The target is the TY-Chap central domain-containing protein from Rhodococcus.

Target sequence: MSELDWDSPIATGNDDALRAAVLRVFSAVLAEEIEPDTDGDVPIWVDDVLTYAVVDSRAGVVELTTYLVERIAGRTRAAEVLVDLQAQWPDARLELHQDRVTAVQRVPARPLVPVHLARAVAVVAALVPHVPELAARLGGRACVFDEPGDETAGEVVDLLGGCGCDGCGCR

Starting minibinder sequence: SPRERLEELMARHGMPPVPGHLIPAGDPNSFYFPSPEPGVVESVRVSPEDAAEMRELLAEYRRERRRR

Predicted complex (target, then binder):
């Protein structure tokens, strides 16, 4: 059981302390021990949907990127649909990059307040049941993450740290 | 079963019984959960006894899902 004071700032005197505090908070929110990937980014799984949390200590934020839809065939139509979808999701920025849509949240970390990270994960959880509808409206499919040894997601991995990147633990 | 028990507790408190969508809130007796409406996150406050049991069941549920 974590003894976090969810409403109080966590004192972080340096980058390592900030990263450790972020990891501790996400582990408590998700009720599991989370291992950062080789780049130090924090993988967060809600059902089959992957989010990466990146600690940007210079900017003083934790940026969460949730991978929603891939293999979008009609980029222009998808961009028009995304404008309408964005109105439904005020707590996250929906971004289209080539053939993929992600949801991005930036959580202030100067200071880090645990409940703000919990709220961000709750927004992720709220997105999850809507992924099939998002995929249909955007003309793509729900992001699929590699099994060990499956390299098909490699064609989308290089886009903005997207779905299917083996090196960031999203598989 | 732990999953069925968690679903029962969630339903008792008016939450959709989908454990994968349940997120502990900042208050230890509260939980976030998705609304049926897009873009809406709801929360509920439960008794301390129920909250403690739900947190334990949720941890077990998540450990089981991550082992596959």
């Amino acid at each position: 059981m974590s003894e976090l004071d969810w409403d109080s700032p966590i004192a972080t005197g340096n980058d390592d302390a900030l990263r450790a505090a972020v990891l501790r908070v996400f582990s408590a929110v998700l009720a599991e021990e989370i291992e950062p990937d080789t780049d130090g980014d924090v993988p967060i799984w809600v059902d089959d949907v992957l989010t990466y949390a990146v600690v940007d200590s210079r900017a003083g934020v934790v940026e969460l990127t949730t991978y929603l839809v891939e293999r979008i065939a009609g980029r222009t139509r998808a961009a028009e649909v995304l404008v309408d979808l964005q109105a439904q999701w005020p707590d996250a920025r929906l971004e289209l990059h080539q053939d993929r849509v992600t949801a991005v949240q930036r959580v202030p970390a100067r200071p880090l307040v645990p409940v703000h990270l919990a709220r961000a994960v709750a927004v992720v959880a709220a997105l999850v049941p809507h992924v099939p509808e998002l995929a249909a409206r955007l003309g793509g499919r729900a992001c699929v993450f590699d099994e060990p040894g499956d390299e098909t997601a490699g064609e989308v991995v290089d886009l903005l740290g997207g779905c299917g990147c083996d090196g960031c633990g999203c598989r | 079963s732990p999953r069925e028990r968690l679903e029962e507790l969630m339903a008792r408190h008016g939450m959709p019984p989908v454990p994968g969508h349940l997120i502990p809130a900042g208050d230890p007796n509260s939980f976030y959960f998705p609304s049926p409406e897009p873009g809406v996150v709801e929360s509920v406050r439960v008794s301390p006894e129920d909250a403690a049991e739900m947190r334990e069941l949720l941890a077990e549920y998540r450990r089981e899902r991550r082992r596959r």

All structures and binding outcomes here are computed predictions, not measurements.

## Variant 1

The binder receives G to F at position 20 and A to I at position 25, loop sites that graze target V46 and D47, and target W6, respectively. Under these replacements, predicted binding is worse, and the starting design remains the current lead. No reliable complex emerges; either larger side chain might crowd the loop.

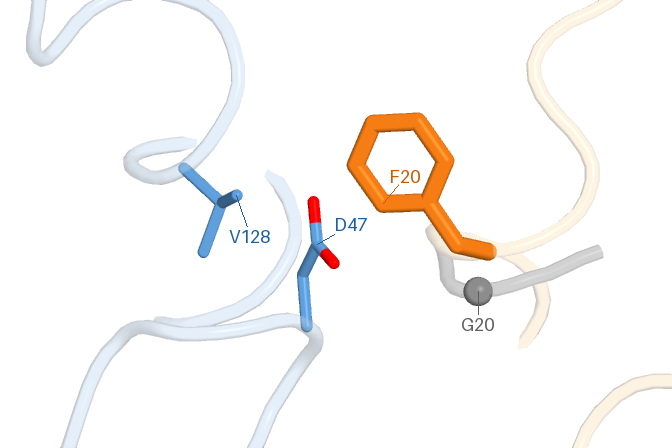
G to F at position 20, with the old side chain gray, the new one orange, and target D47 and V128 blue. The close-ups each come from a single predicted structure, whose polar contacts are dashed; a bond that most other predictions lack is treated as absent in the text.

## Variant 2

E to A at position 37 accompanies R to V at position 62. Binder loop residue E37 skims target H130, while R62, in the binder's second helix, rests against target L30 and hydrogen-bonds to its backbone. For this variant, modelled binding strength shrinks sharply. Its placement is uncertain, and the lost arginine hydrogen bond is a plausible but unisolated cause.

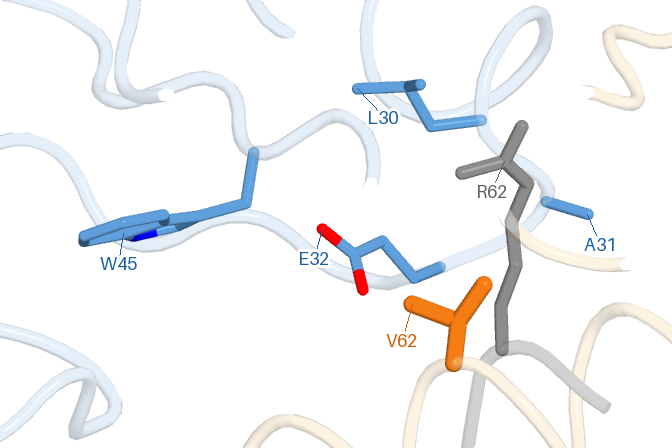
R to V at position 62, with target L30, A31, E32 and W45.

## Variant 3

P to A at position 38 alters a loop residue nestled against target Q88, W89 and H130. Compared with the current lead, this binder shows a predicted loss of affinity. It cannot be placed reliably, but alanine probably covers the target's aromatic side chains less well than the proline ring.

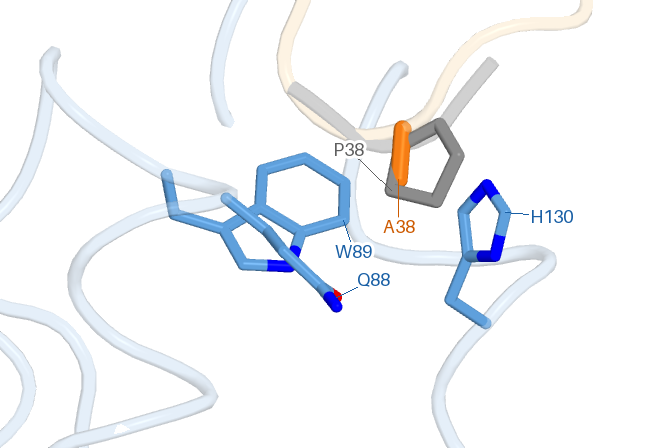
P to A at position 38, with target Q88, W89 and H130.

## Variant 4

G to K at position 39 changes a loop residue in light contact with target Q88, W89, P90 and D91. For predicted binding, the replacement is harmful. No dependable pose results; a long, charged side chain may be difficult to accommodate here.

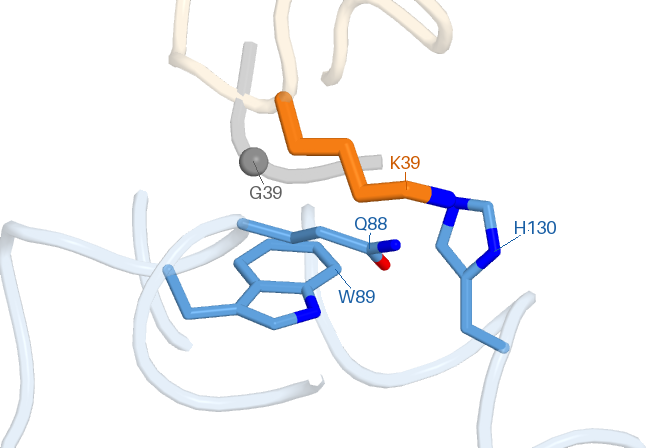
G to K at position 39, with target Q88, W89 and H130.

## Variant 5

P to I at position 34 affects the first strand, where the proline lies against target A126. With this replacement, affinity is expected to decrease. The bound arrangement is unresolved, though proline's compact ring or backbone constraint may suit this site.

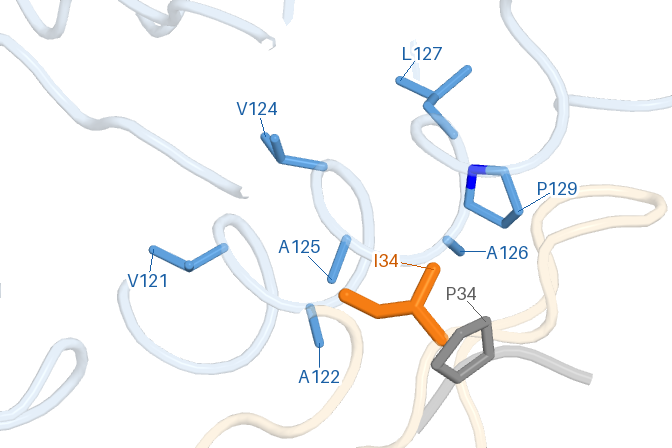
P to I at position 34, overlaid on the earlier design's pose, with target residues including A125, A126 and P129.

## Variant 6

This variant combines E to D at position 37, at the fringe of target H130, with R to Y at position 65, where the second helix forms a salt bridge to target D47. Computed affinity roughly matches that of the current lead, which is retained. Binder D37 still skims H130, and binder Y65 leans on target D47 and hydrogen-bonds to target D48. The salt bridge appears replaceable.

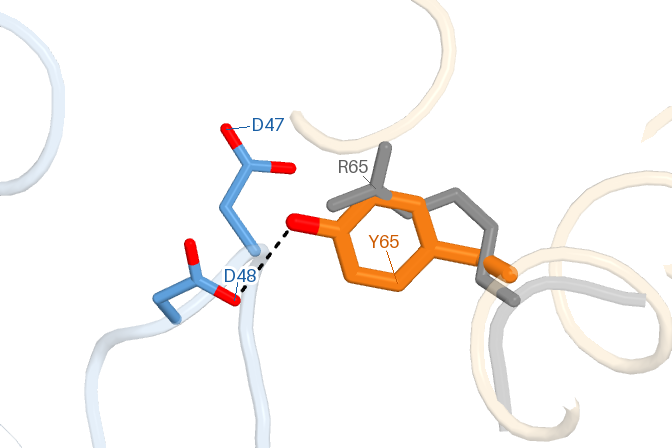
R to Y at position 65, with target D47 and D48.

## Variant 7

Y to T at position 32 removes a first-strand ring that covers target A118, R119 and A122. Under this replacement, modelled binding is worse. No convincing complex forms, and threonine is probably too short to span this stretch of target helix.

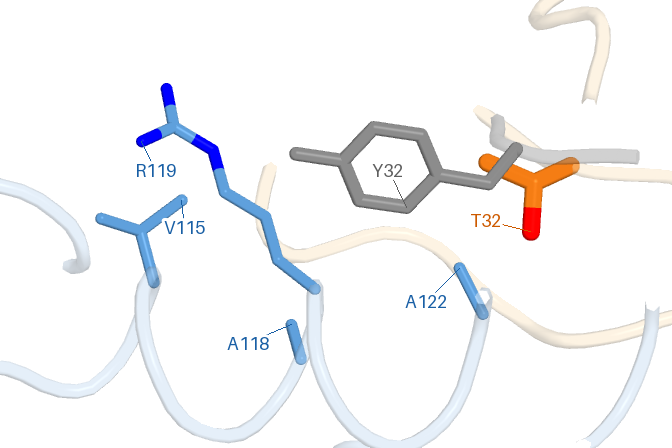
Y to T at position 32, with target V115, A118, R119 and A122.

## Variant 8

The second helix receives R to D at position 65 and R to Q at position 66. The first arginine pairs with target D47, and the second lies against target W45. Predicted binding strength persists at about the same level, and neither replacement is kept. Binder D65 has no stable partner and Q66 only brushes target E32 and E33, suggesting that both arginine contacts are dispensable.

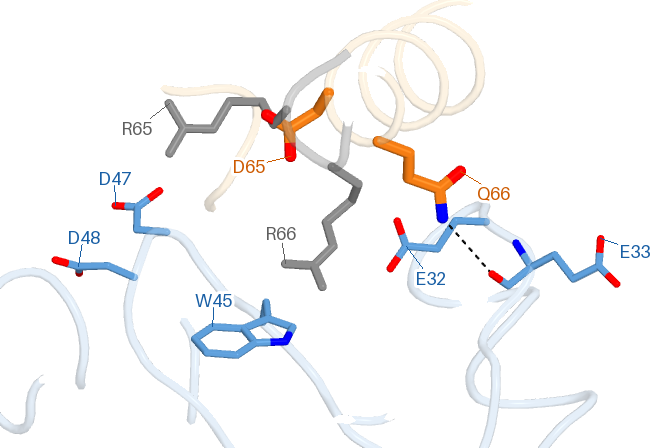
R to D at position 65 and R to Q at position 66, with target E32, E33, W45, D47 and D48.

## Variant 9

P to V at position 24 changes a loop residue resting on target V29. Compared with the current lead, this binder shows a large gain in predicted affinity and takes its place.

Binder V24 keeps the contact and adds a backbone-to-backbone hydrogen bond with target V29. Valine has the amide hydrogen that proline lacks, which likely explains the gain. Elsewhere, binder H21, I23 and L58 settle against target D47, V29 and A31, respectively, while binder I23 loses its packing with target A125, and binder P34 with target A126.

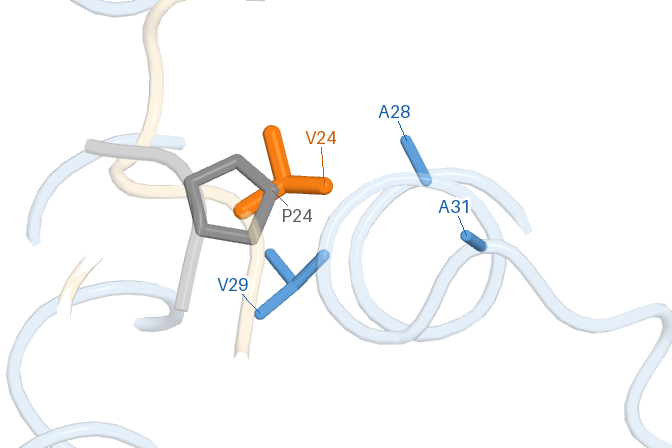
P to V at position 24, with target A28, V29 and A31.

## Variant 10

Y to A at position 32 is paired with R to L at position 62. The tyrosine covers target A118 and A122; the arginine contacts target L30 and E32 and hydrogen-bonds to the L30 backbone. For modelled binding, the pair is very harmful. No reliable pose remains, and loss of the ring, the hydrogen bond or both could be responsible.

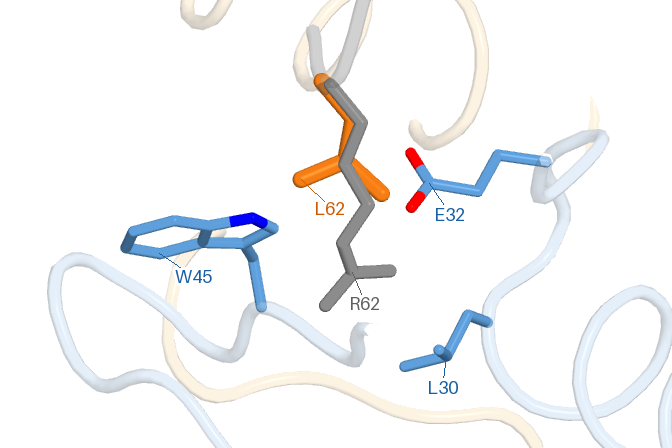
R to L at position 62, with target L30, E32 and W45.

## Variant 11

P to A at position 38 recurs, now in the binder carrying V24, where the proline meets target W89 and H130. With this replacement, affinity is expected to fall. The alanine only grazes both residues, supporting the inference that the proline ring supplies useful contact surface.

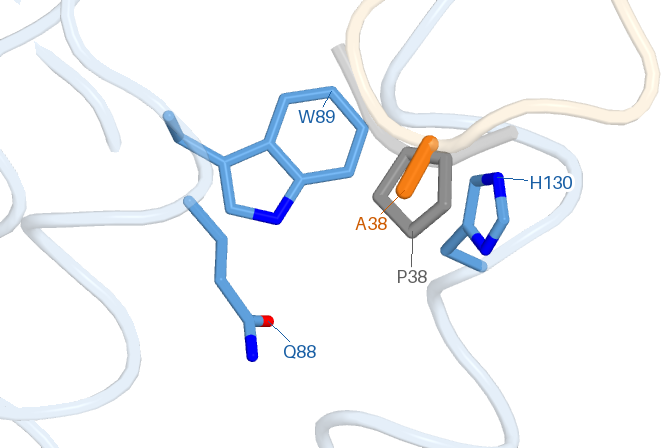
P to A at position 38, with target Q88, W89 and H130.

## Variant 12

The loop receives G to A at position 20 and H to Q at position 21. The glycine shares a backbone hydrogen bond with target D47, and the histidine lies against target D47 and P129. Computed affinity increases relative to the current lead, and both replacements are carried forward.

Binder A20 keeps the backbone bond and adds packing against D47, while binder Q21 hydrogen-bonds to D47 and meets target V128. Binder I23 shifts from target V29 and A122 to A125, and binder V41 and R65 gain contact with target R119 and D47, respectively. A closer fit around D47 may explain the gain, though neither replacement is tested alone.

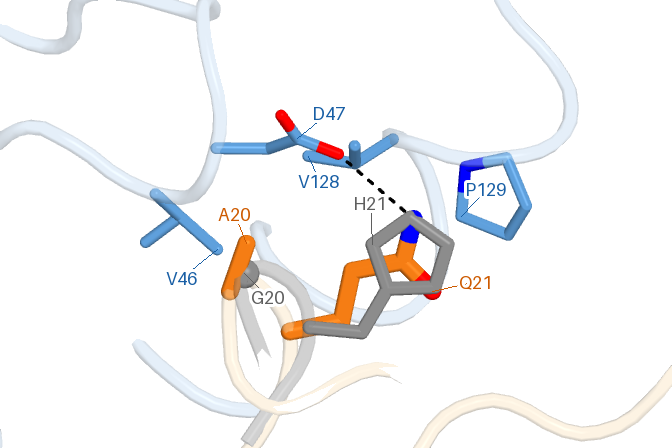
G to A at position 20 and H to Q at position 21, with target V46, D47, V128 and P129.

## Variant 13

P to Y at position 34 comes with R to Q at position 68. The proline now sits against target A125 and P129, whereas the terminal arginine has no lasting target contact. Under these replacements, predicted binding is much worse. The complex is poorly defined, but crowding by tyrosine would be consistent with the earlier isoleucine result.

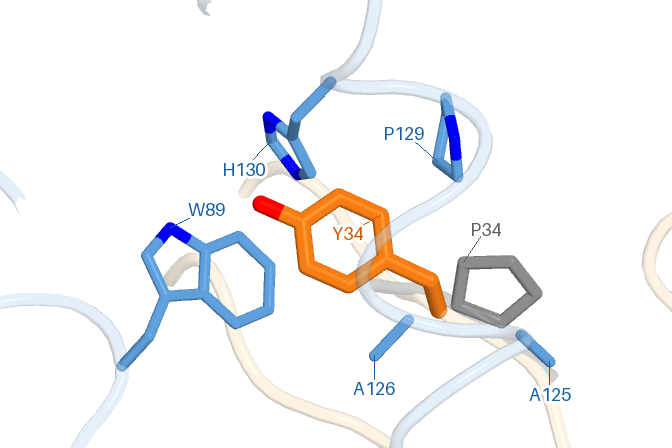
P to Y at position 34, overlaid on the earlier design's pose, with target W89, A125, A126, P129 and H130.

## Variant 14

I to V at position 23 shortens a loop side chain touching target V46, V121 and A125, and P to I at position 28 alters a loop site without a steady target partner. For this variant, modelled binding strength shrinks greatly. No trustworthy pose is obtained; poorer hydrophobic filling, a loosened loop or both may contribute.

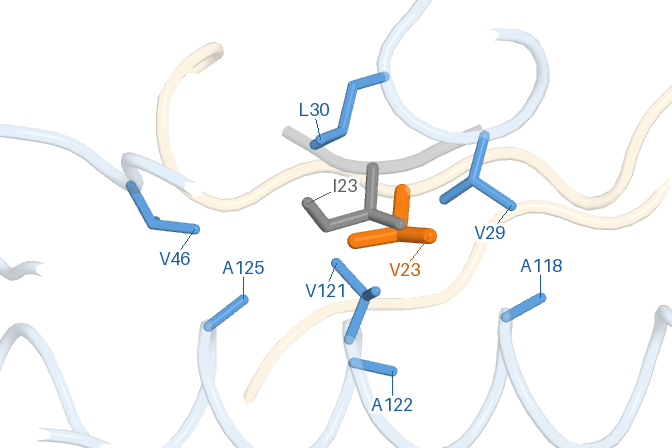
I to V at position 23, with target residues including V29, V46, V121 and A125.

## Variant 15

G to A at position 39 adds a methyl group where the loop brushes target Q88 and W89. Compared with the current lead, predicted affinity is essentially unchanged, and glycine stays. The alanine rests on W89, and binder I23 gains target V29 and A122. Binder I23 and P34 lose target A125, however, and binder Y32 loses target A118, so the changes may cancel.

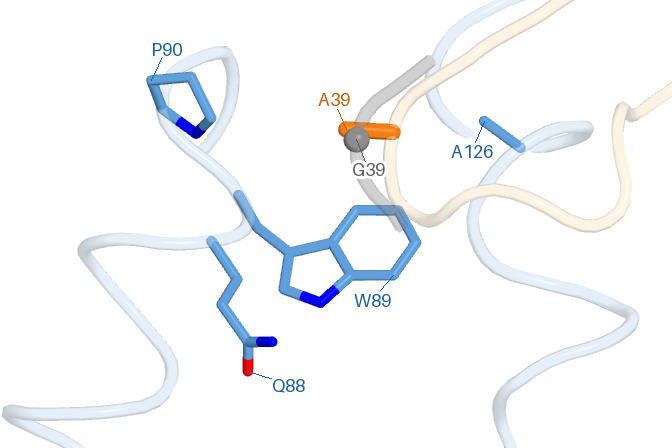
G to A at position 39, with target Q88, W89, P90 and A126.

## Variant 16

The second helix receives R to Q at position 55 and A to E at position 59. The arginine skims target M1 and A31, and the alanine sits against A31. For predicted binding, the pair is beneficial, and this variant becomes the current lead.

Both new residues meet target A31 much as before. Target R119 trades binder V41 for binder Y32, binder R62 loses a salt bridge to target E32, and binder R65 stops packing against target D47. These contacts do not readily explain the gain.

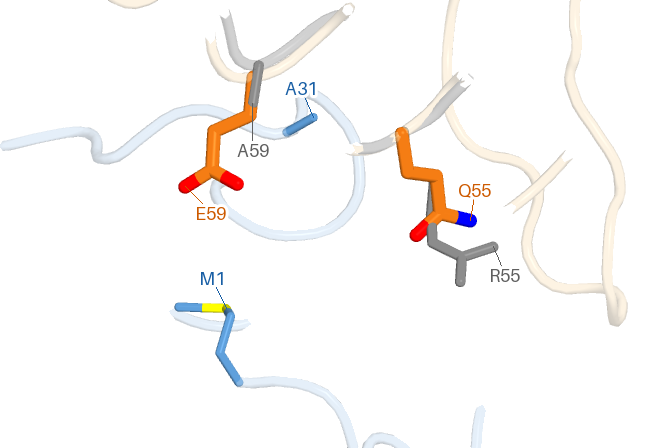
R to Q at position 55 and A to E at position 59, with target M1 and A31.

## Variant 17

E to A at position 59 reverts the helix residue lying against target A31. Affinity is expected to stay about level, and the current lead keeps its glutamate. Alanine makes the same contact, suggesting that the preceding gain owes more to binder Q55.

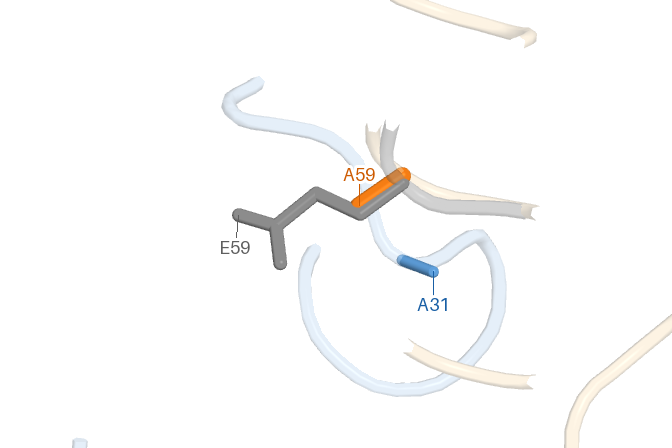
E to A at position 59, with target A31.

## Variant 18

Y to R at position 32 replaces the strand residue covering target A118, R119 and A122. Computed affinity drops far below that of the current lead. The binder has no reliable placement; arginine lacks the aromatic ring and may also be repelled by target R119.

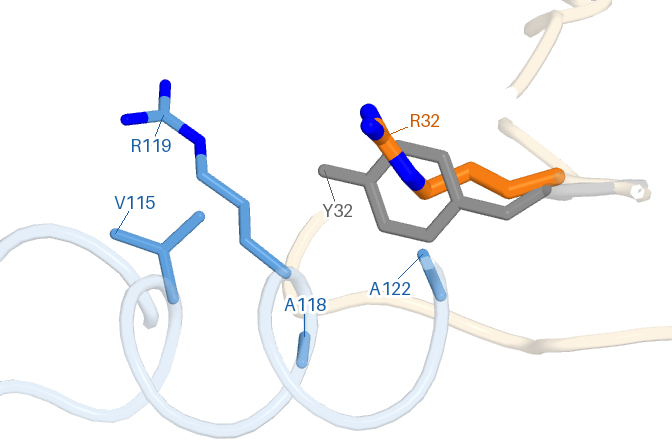
Y to R at position 32, overlaid on the earlier design's pose, with target V115, A118, R119 and A122.

## Final design

Variant 16 is the best overall, with a confidently modelled interface and far better predicted binding than the start. It carries the new residues A20, Q21, V24, Q55 and E59.

Final sequence: SPRERLEELMARHGMPPVPAQLIVAGDPNSFYFPSPEPGVVESVRVSPEDAAEMQELLEEYRRERRRR

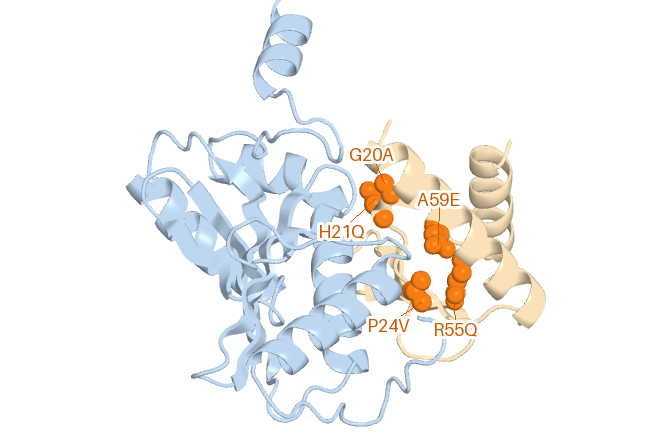
The final complex, with the target pale blue, the binder pale orange and side chains that differ from the start as orange spheres.

The predictions favor a binder loop that hydrogen-bonds to the target backbone, most clearly through valine in place of proline at position 24, opposite target V29. Small A20 and polar Q21 together suit target D47, while hydrophobic I23 meets target V121 and A125. They also favor aromatic Y32 across target A118, R119 and A122, compact P34 against target A125 and P129, and P38 against target W89 and H130. Binder R62 appears valuable as a hydrogen-bond donor to the backbone of target L30, although neither it nor I23 is changed alone.

Binder positions 59, 65 and 66 tolerate the replacements tried. The predictions disfavor small or positively charged residues at position 32, bulkier ones at 34, alanine at 38 and lysine at 39.